# Reshaping a nanobody against an MmcQ/YjbR family protein

The target was an MmcQ/YjbR family DNA-binding protein from Paracoccaceae: MTRAEVNALCAAHPGAAVSEPFGEGHEVWKVGGKIFAIVGASTGAVSVKTEAIETAELLIEAGVATRAPYLHRSWVALPLHADPDELRHRIEASYRLIRASLPRRVQADLPPL

The binder began as this nanobody: QVKLEESGGGLVQAGGSLRLSCAASGRTFSIQITGWFRQTPGKERELVAAIWSDDGSTHYADSVKGRFTISRDNAKSTVYLQMNSLKPEDTAVYYCAAYGYLRSGLYWGPGTQVTVSS

This is the structural model for those sequences.
Amino acid sequence: MTRAEVNALCAAHPGAAVSEPFGEGHEVWKVGGKIFAIVGASTGAVSVKTEAIETAELLIEAGVATRAPYLHRSWVALPLHADPDELRHRIEASYRLIRASLPRRVQADLPPL
Amino acid sequence: QVKLEESGGGLVQAGGSLRLSCAASGRTFSIQITGWFRQTPGKERELVAAIWSDDGSTHYADSVKGRFTISRDNAKSTVYLQMNSLKPEDTAVYYCAAYGYLRSGLYWGPGTQVTVSS
Repeated sequence: MTRAEVNALCAAHPGAAVSEPFGEGHEVWKVGGKIFAIVGASTGAVSVKTEAIETAELLIEAGVATRAPYLHRSWVALPLHADPDELRHRIEASYRLIRASLPRRVQADLPPL
Repeated sequence: QVKLEESGGGLVQAGGSLRLSCAASGRTFSIQITGWFRQTPGKERELVAAIWSDDGSTHYADSVKGRFTISRDNAKSTVYLQMNSLKPEDTAVYYCAAYGYLRSGLYWGPGTQVTVSS
């Protein structure tokens, strides 16, 4: 997928908001104030949270993803040229994990899933 | 949904061999990657070996390279872990795990105990 397509995919999630806190070339996507995806122009990858360190380890070892730099070990970076179905799947999974981690009142104020 | 069940664990002397099996049932066509993890008490689970369903590519942890072999039998929807030259430090609960299109996380088996005595 192109960077523009991946950003559009992130934007389609209810309550998703974007910023560029590190300047141009990195889109940081948040829901309820917490990051669920980081799109890096220079890396050609999207960083997303997985359910567990074990999920991340399996994806990295199998060559699907790489270690997401500077993030917890449960995060992975998928190249933008990865299978589009896998990209959509991992972005959606990260969004749901982060949304579910928010305080109940914050979740209630978000657009419905 | 996918169900996984391990078998083949047990007690073995150091230097011995065991073969673990992971039988998958349900929507097994959705499995992309199957892996073996192990866990000792008080430690995190660690990935031991993984195999791709499509081309059979394999990956191994450095601690088991040359001693363990992961393989599959697609007709039986079963993945195997052949463990040779076993050491006491290989003692752990071994878990089969599967990754695929239908779930964001891993499907897990209940685990099988492997005990290597000196």

The site to keep in view was mostly helical, taking in target residues E54 to A62 and D85 to A93, along with E51, V64, R73 and D83 in loops. Numbering ran sequentially along each chain, with no antibody scheme. Nothing was assayed; the structures and all effects on binding were model predictions. A script chose the replacements, always in the binder, and each mutant was built from the running best and compared with it.

1. The first mutant combined Q32D, H59T and Y99L, one in each of the binding loops CDR1, CDR2 and CDR3, and predicted affinity fell. Neither it nor the starting nanobody could be placed reliably on the target, so contacts could not explain why.

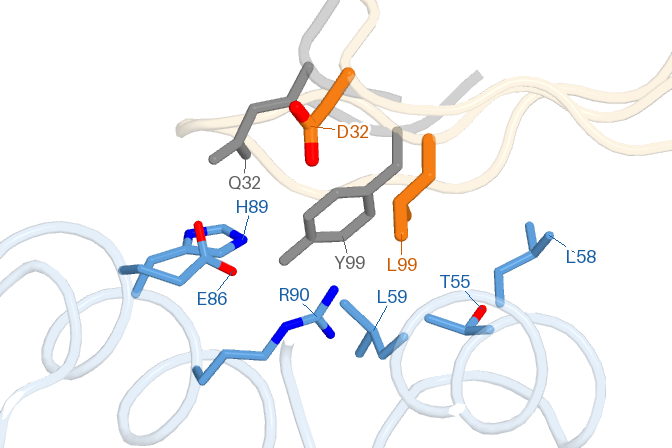
Y99L and Q32D near target L58, L59, E86 and R90, with old side chains gray, new ones orange and target residues blue. Dashes in these pictures mark polar contacts in a single prediction; the text counts only contacts that most of the models share.

2. R103H, alone in CDR3, was disfavored by the calculation. A long, positive side chain became a shorter, mostly neutral ring, and the binding geometry stayed uncertain.

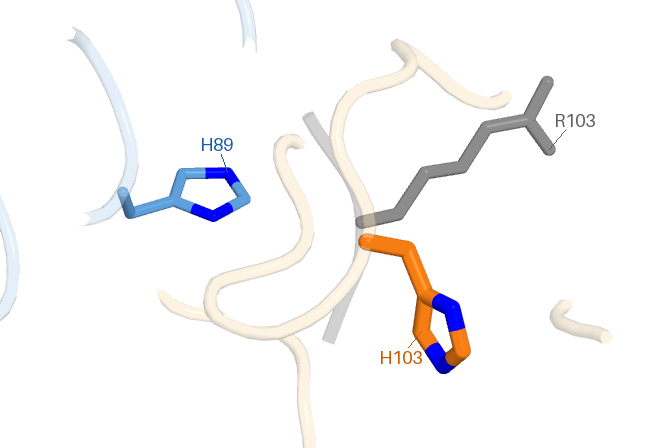
R103H beside target H89.

3. G35D in CDR1, with R103H and L106S in CDR3, was inferior by the score. The trio added an acid and removed a hydrophobic side chain, without yielding a trustworthy complex.

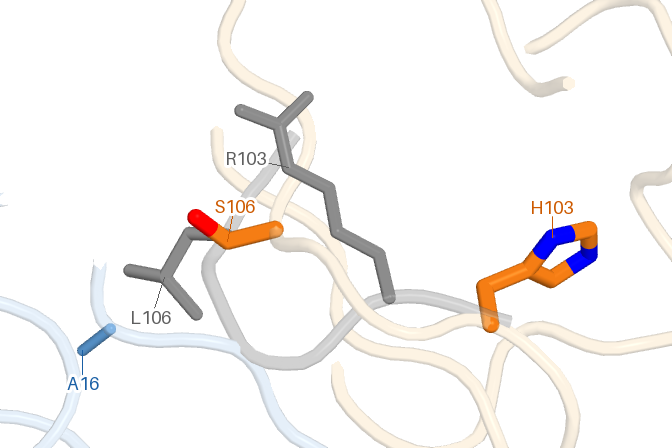
L106S and R103H in overlay, with target A16.

4. With Y101Q and S104H, both in CDR3, the nanobody was expected to be a weaker binder. One position lost a ring and the other gained one, but their partners on the target could not be assigned.

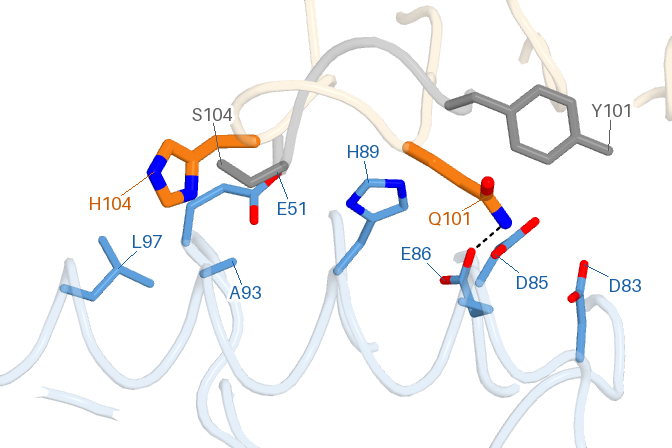
S104H and Y101Q among target E51, D85, E86 and H89.

5. I33L in CDR1, joined by Y101N and S104G in CDR3, lowered predicted affinity. Glycine may have loosened the loop, though with three replacements and no dependable placement that was only a guess.

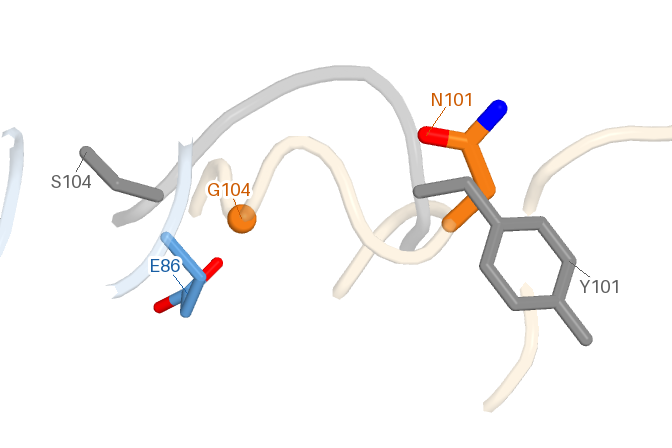
S104G and Y101N in overlay, with target E86.

6. S104N by itself was disfavored. Exchanging this CDR3 hydroxyl for a larger amide left the nanobody's orientation unresolved.

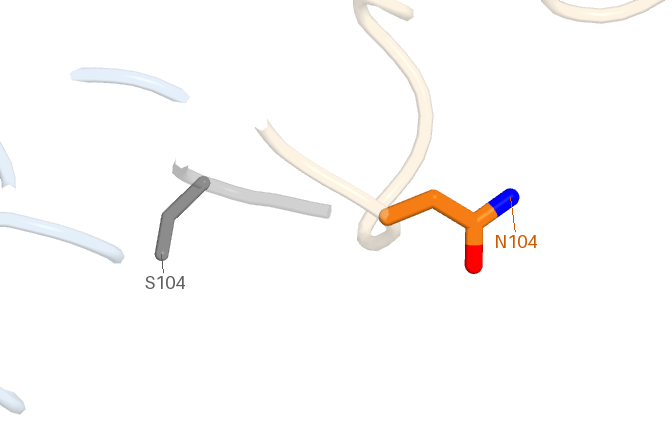
S104N, with the two binders superimposed.

7. Y99W gave a mutant that was inferior by the score. The larger aromatic ring in CDR3 brought no well-defined interface with it.

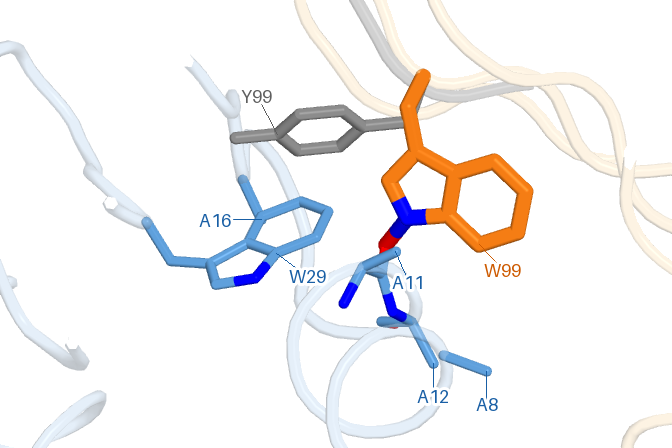
Y99W in overlay, near target A11, A12, A16 and W29.

8. When Y101S and G105S put two serines into CDR3, predicted affinity fell. The modelled complex was again too doubtful to supply a reason.

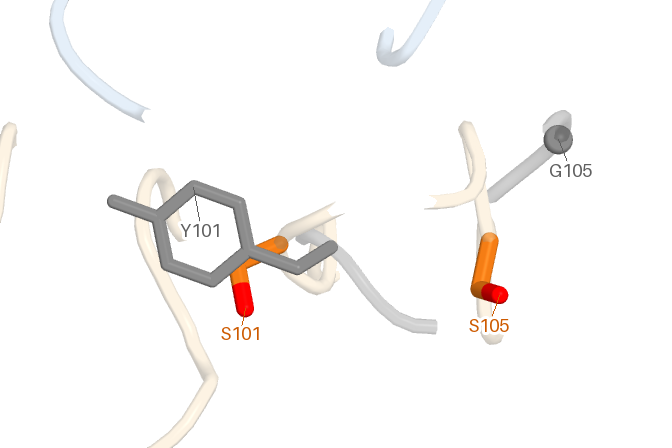
G105S and Y101S, with the two binders superimposed.

9. L106I, in CDR3, was expected to make a weaker binder. It only moved a branch in a hydrophobic side chain, and docking remained ambiguous. The starting nanobody was still the running best.

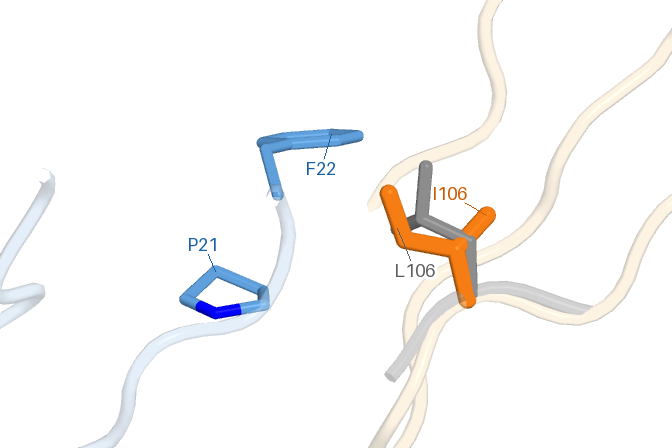
L106I in overlay, near target P21 and F22.

10. W52E, in CDR2, was favored by the calculation and became the running best. The nanobody now had a credible position, with E52 resting against target A62. Since the glutamate formed no salt bridge, the benefit may have come from removing a bulky ring more than from adding a charge.

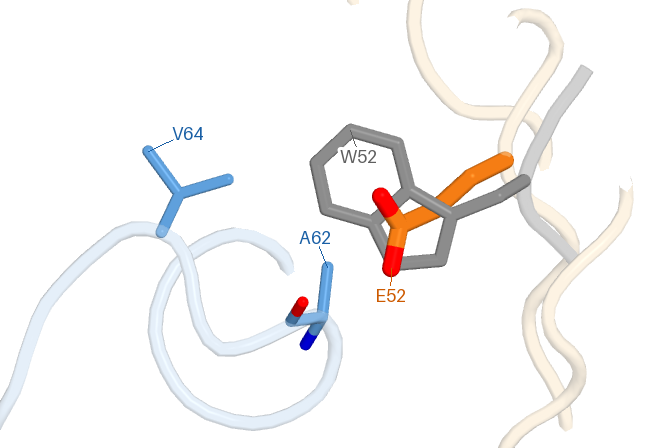
W52E beside target A62 and V64.

11. Q32K in CDR1, with R103H and S104T in CDR3, raised predicted affinity sharply, and all three were carried forward. Where Q32 had only grazed target E86, K32 formed a salt bridge with it. R103 had brushed target H89, and H103 hydrogen-bonded to it through the binder's backbone. T104 kept the serine's packing against target A93 but gave up its hydrogen bonds to target E51 and R90, while binder L106 came away from target L58. Pairing lysine with an acid made chemical sense, but the credit could not be divided. Notice that R103H had been disfavored alone, in a different background.

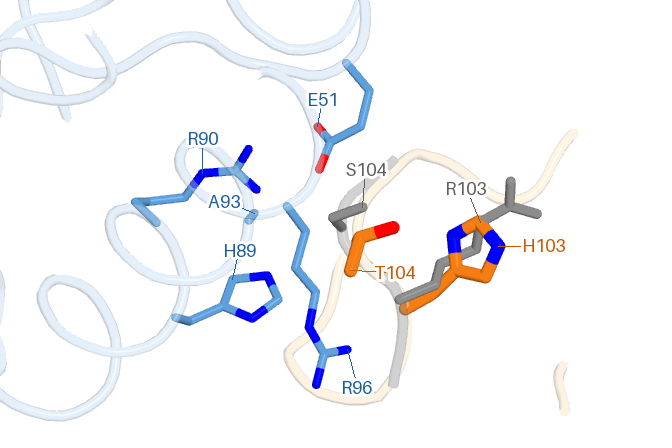
S104T and R103H among target E51, H89, R90 and A93.

12. K32H, in CDR1, was strongly disfavored and was dropped. The lysine's salt bridge to target E86 vanished, and histidine found no lasting contact. In this background, the position probably needed both reach and positive charge.

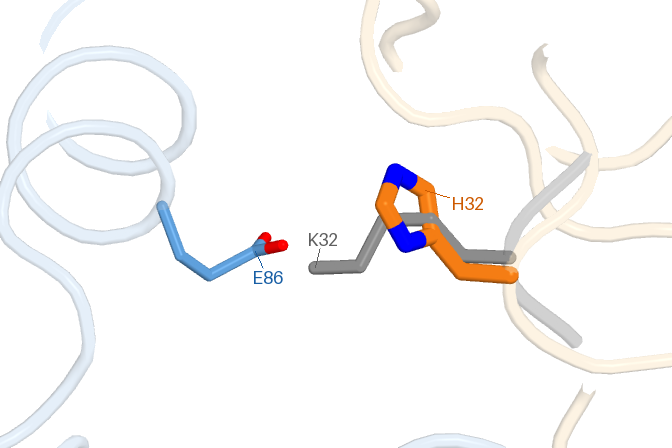
K32H beside target E86.

13. I33F, H59M and G105K, one in each CDR, were expected to give a much weaker binder. In the running best, I33 lay against target L58, H59 touched target E61 and A62 and hydrogen-bonded to the E61 backbone, and G105 skimmed target E51 and T55. The mutant could no longer be placed reliably. Crowding or the lost hydrogen bond might have been responsible, but no replacement was isolated.

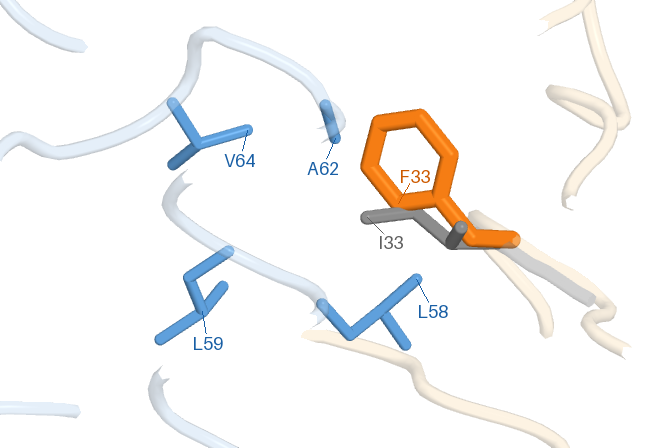
I33F near target L58, L59, A62 and V64.

14. D54S in CDR2 with G100A in CDR3 was superior by the score, making a new running best. Neither new residue held a steady contact; before, binder D54 had none and G100 only brushed target H89. The differences lay elsewhere. Binder Y101 gained a hydrogen bond to target D85, and L102 gained packing on D85 and a backbone hydrogen bond to target E86. Meanwhile E86 lost its salt bridge with binder K32 and its packing with Y99, and binder Y60 lost a backbone hydrogen bond to target E61. Alanine may have stiffened CDR3, or shedding an acid may have suited this acidic surface.

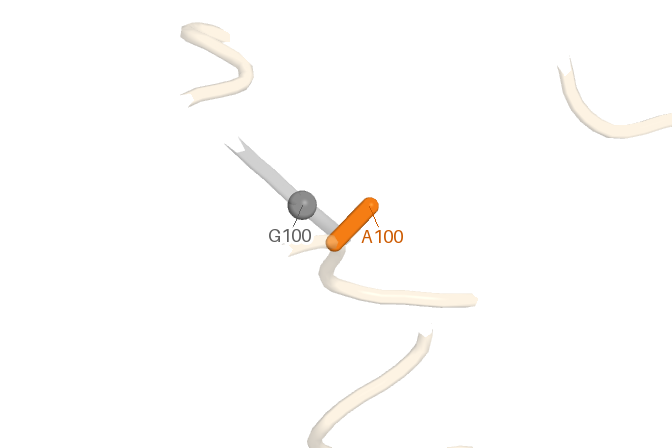
G100A in the binder's CDR3.

15. With T104W, in CDR3, predicted affinity fell steeply, and the threonine stayed. By now T104 made backbone hydrogen bonds to target H89 and R90. Tryptophan kept only the latter and spread over target D85, E86 and H89. Binder K32 and Y99 recovered their lost contacts with E86, but Y99 stopped packing on R90, and binder Y101 lost its hold on D85 and E86. The large ring apparently gained its contacts at its neighbors' expense.

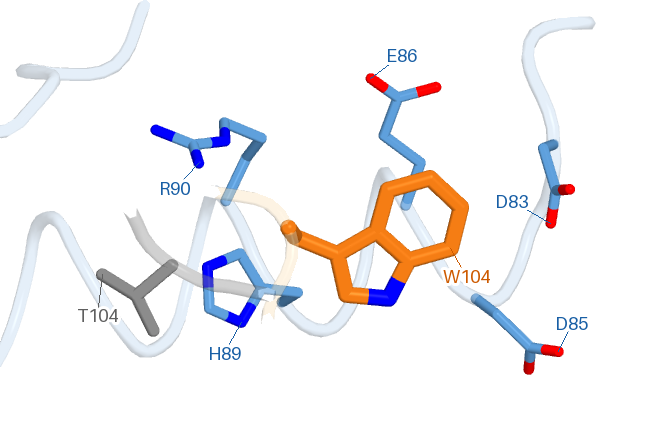
T104W in overlay, near target D85, E86, H89 and R90.

16. Y99N, H103Q and L106H, all in CDR3, were far inferior by the score. Y99 had packed against target L59 and R90 and hydrogen-bonded to E86 and R90. H103 had made a backbone hydrogen bond to R90, and L106 one to target E51 while covering E54, T55 and L58. No convincing complex remained, plausibly because polar side chains had replaced two large packing surfaces.

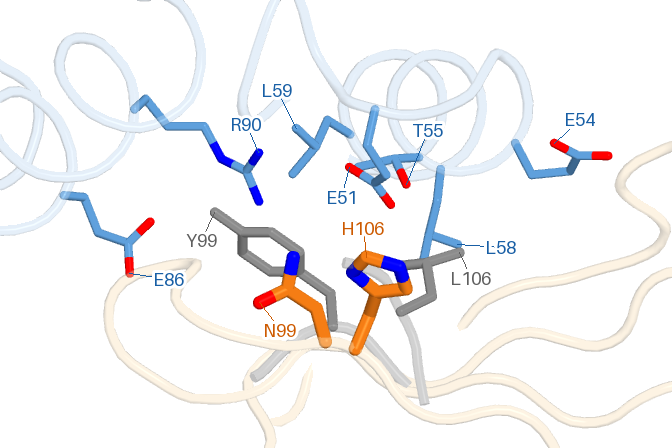
L106H and Y99N in overlay, among target E54, T55, L58, L59, E86 and R90.

17. A50L, in CDR2, was expected to give a stronger binder and joined the running best. Alanine had scarcely reached target L58, whereas leucine packed against L58, E61 and A62. The binder's framework residue F37 also gained contact with L58, although binder H59 lost its packing on A62. The longer hydrophobic side chain probably filled spare room against the helix.

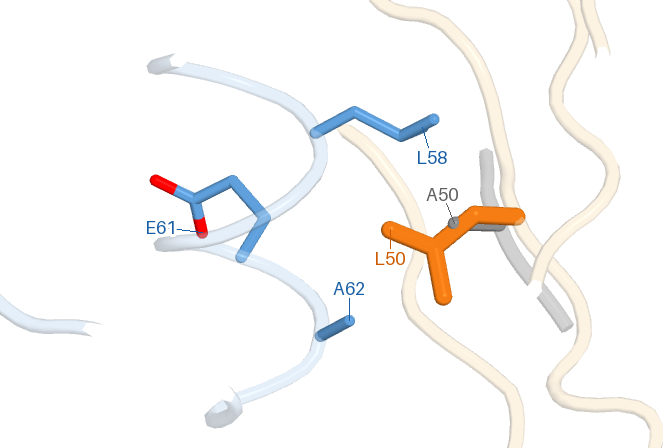
A50L beside target L58, E61 and A62.

18. K32Y in CDR1 with Y99W in CDR3 was heavily disfavored, leaving the running best unchanged. K32 had been making only glancing contact with target E86, while Y99 still packed on target L59 and R90 and hydrogen-bonded to E86 and R90. The mutant had no reliable placement. Tryptophan, larger and lacking the hydroxyl, seemed the likelier cause, though the pair was not separated here.

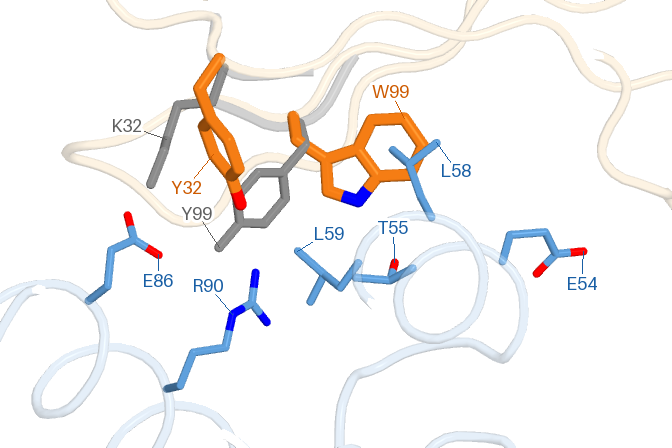
Y99W and K32Y in overlay, near target L58, L59, E86 and R90.

19. I33A in CDR1, with L102G and T104S in CDR3, lowered predicted affinity greatly and was discarded. I33 had packed on target L58 and A62, but alanine hardly reached L58. L102 had lain across target D85, E86 and H89, with backbone hydrogen bonds to the latter two; glycine merely brushed H89. S104 kept the backbone bond to target R90 but not to H89, and binder Y101 lost its packing on E86. Together, the smaller side chains seemed to hollow out the interface.

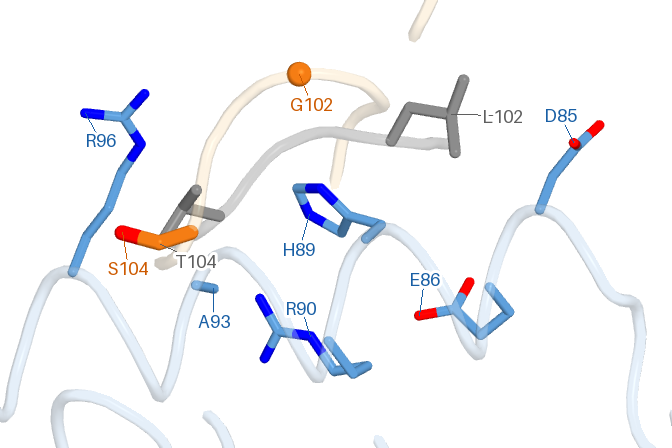
T104S and L102G among target D85, E86, H89 and R90.

The overall best was mutant 17, far superior to the start by the score and with a confidently predicted interface. It carried Q32K, A50L, W52E, D54S, G100A, R103H and S104T.

Its sequence was: QVKLEESGGGLVQAGGSLRLSCAASGRTFSIKITGWFRQTPGKERELVALIESSDGSTHYADSVKGRFTISRDNAKSTVYLQMNSLKPEDTAVYYCAAYAYLHTGLYWGPGTQVTVSS

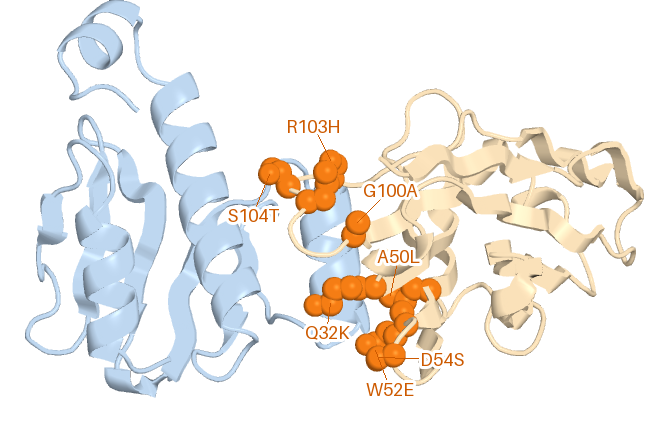
The whole final complex, with the target pale blue, the binder pale orange and side chains that differ from the start as orange spheres.

So what did this target want from a binder? Around target L58 and A62, the predictions favored hydrophobic cover from binder I33, F37, L47, L50 and L106, with glutamate preferred to tryptophan at nearby position 52. Binder H59 added a hydrogen bond to target E61. The framework helped too, with R45 and W108 against target E54, and E44 in a salt bridge with target R73.

From target D83 to R90, the predictions favored a CDR3 with tyrosines at 99 and 101 for packing and hydrogen bonds, leucine at 102, and backbone hydrogen bonds from 102 to 104. Lysine was preferred to histidine at binder position 32, although its salt bridge later became dispensable. The things to avoid, by the calculation, were tryptophan at binder position 99 or 104 and, judging from combined replacements, making 99 and 106 more polar or trimming the hydrophobic side chains at 33 and 102.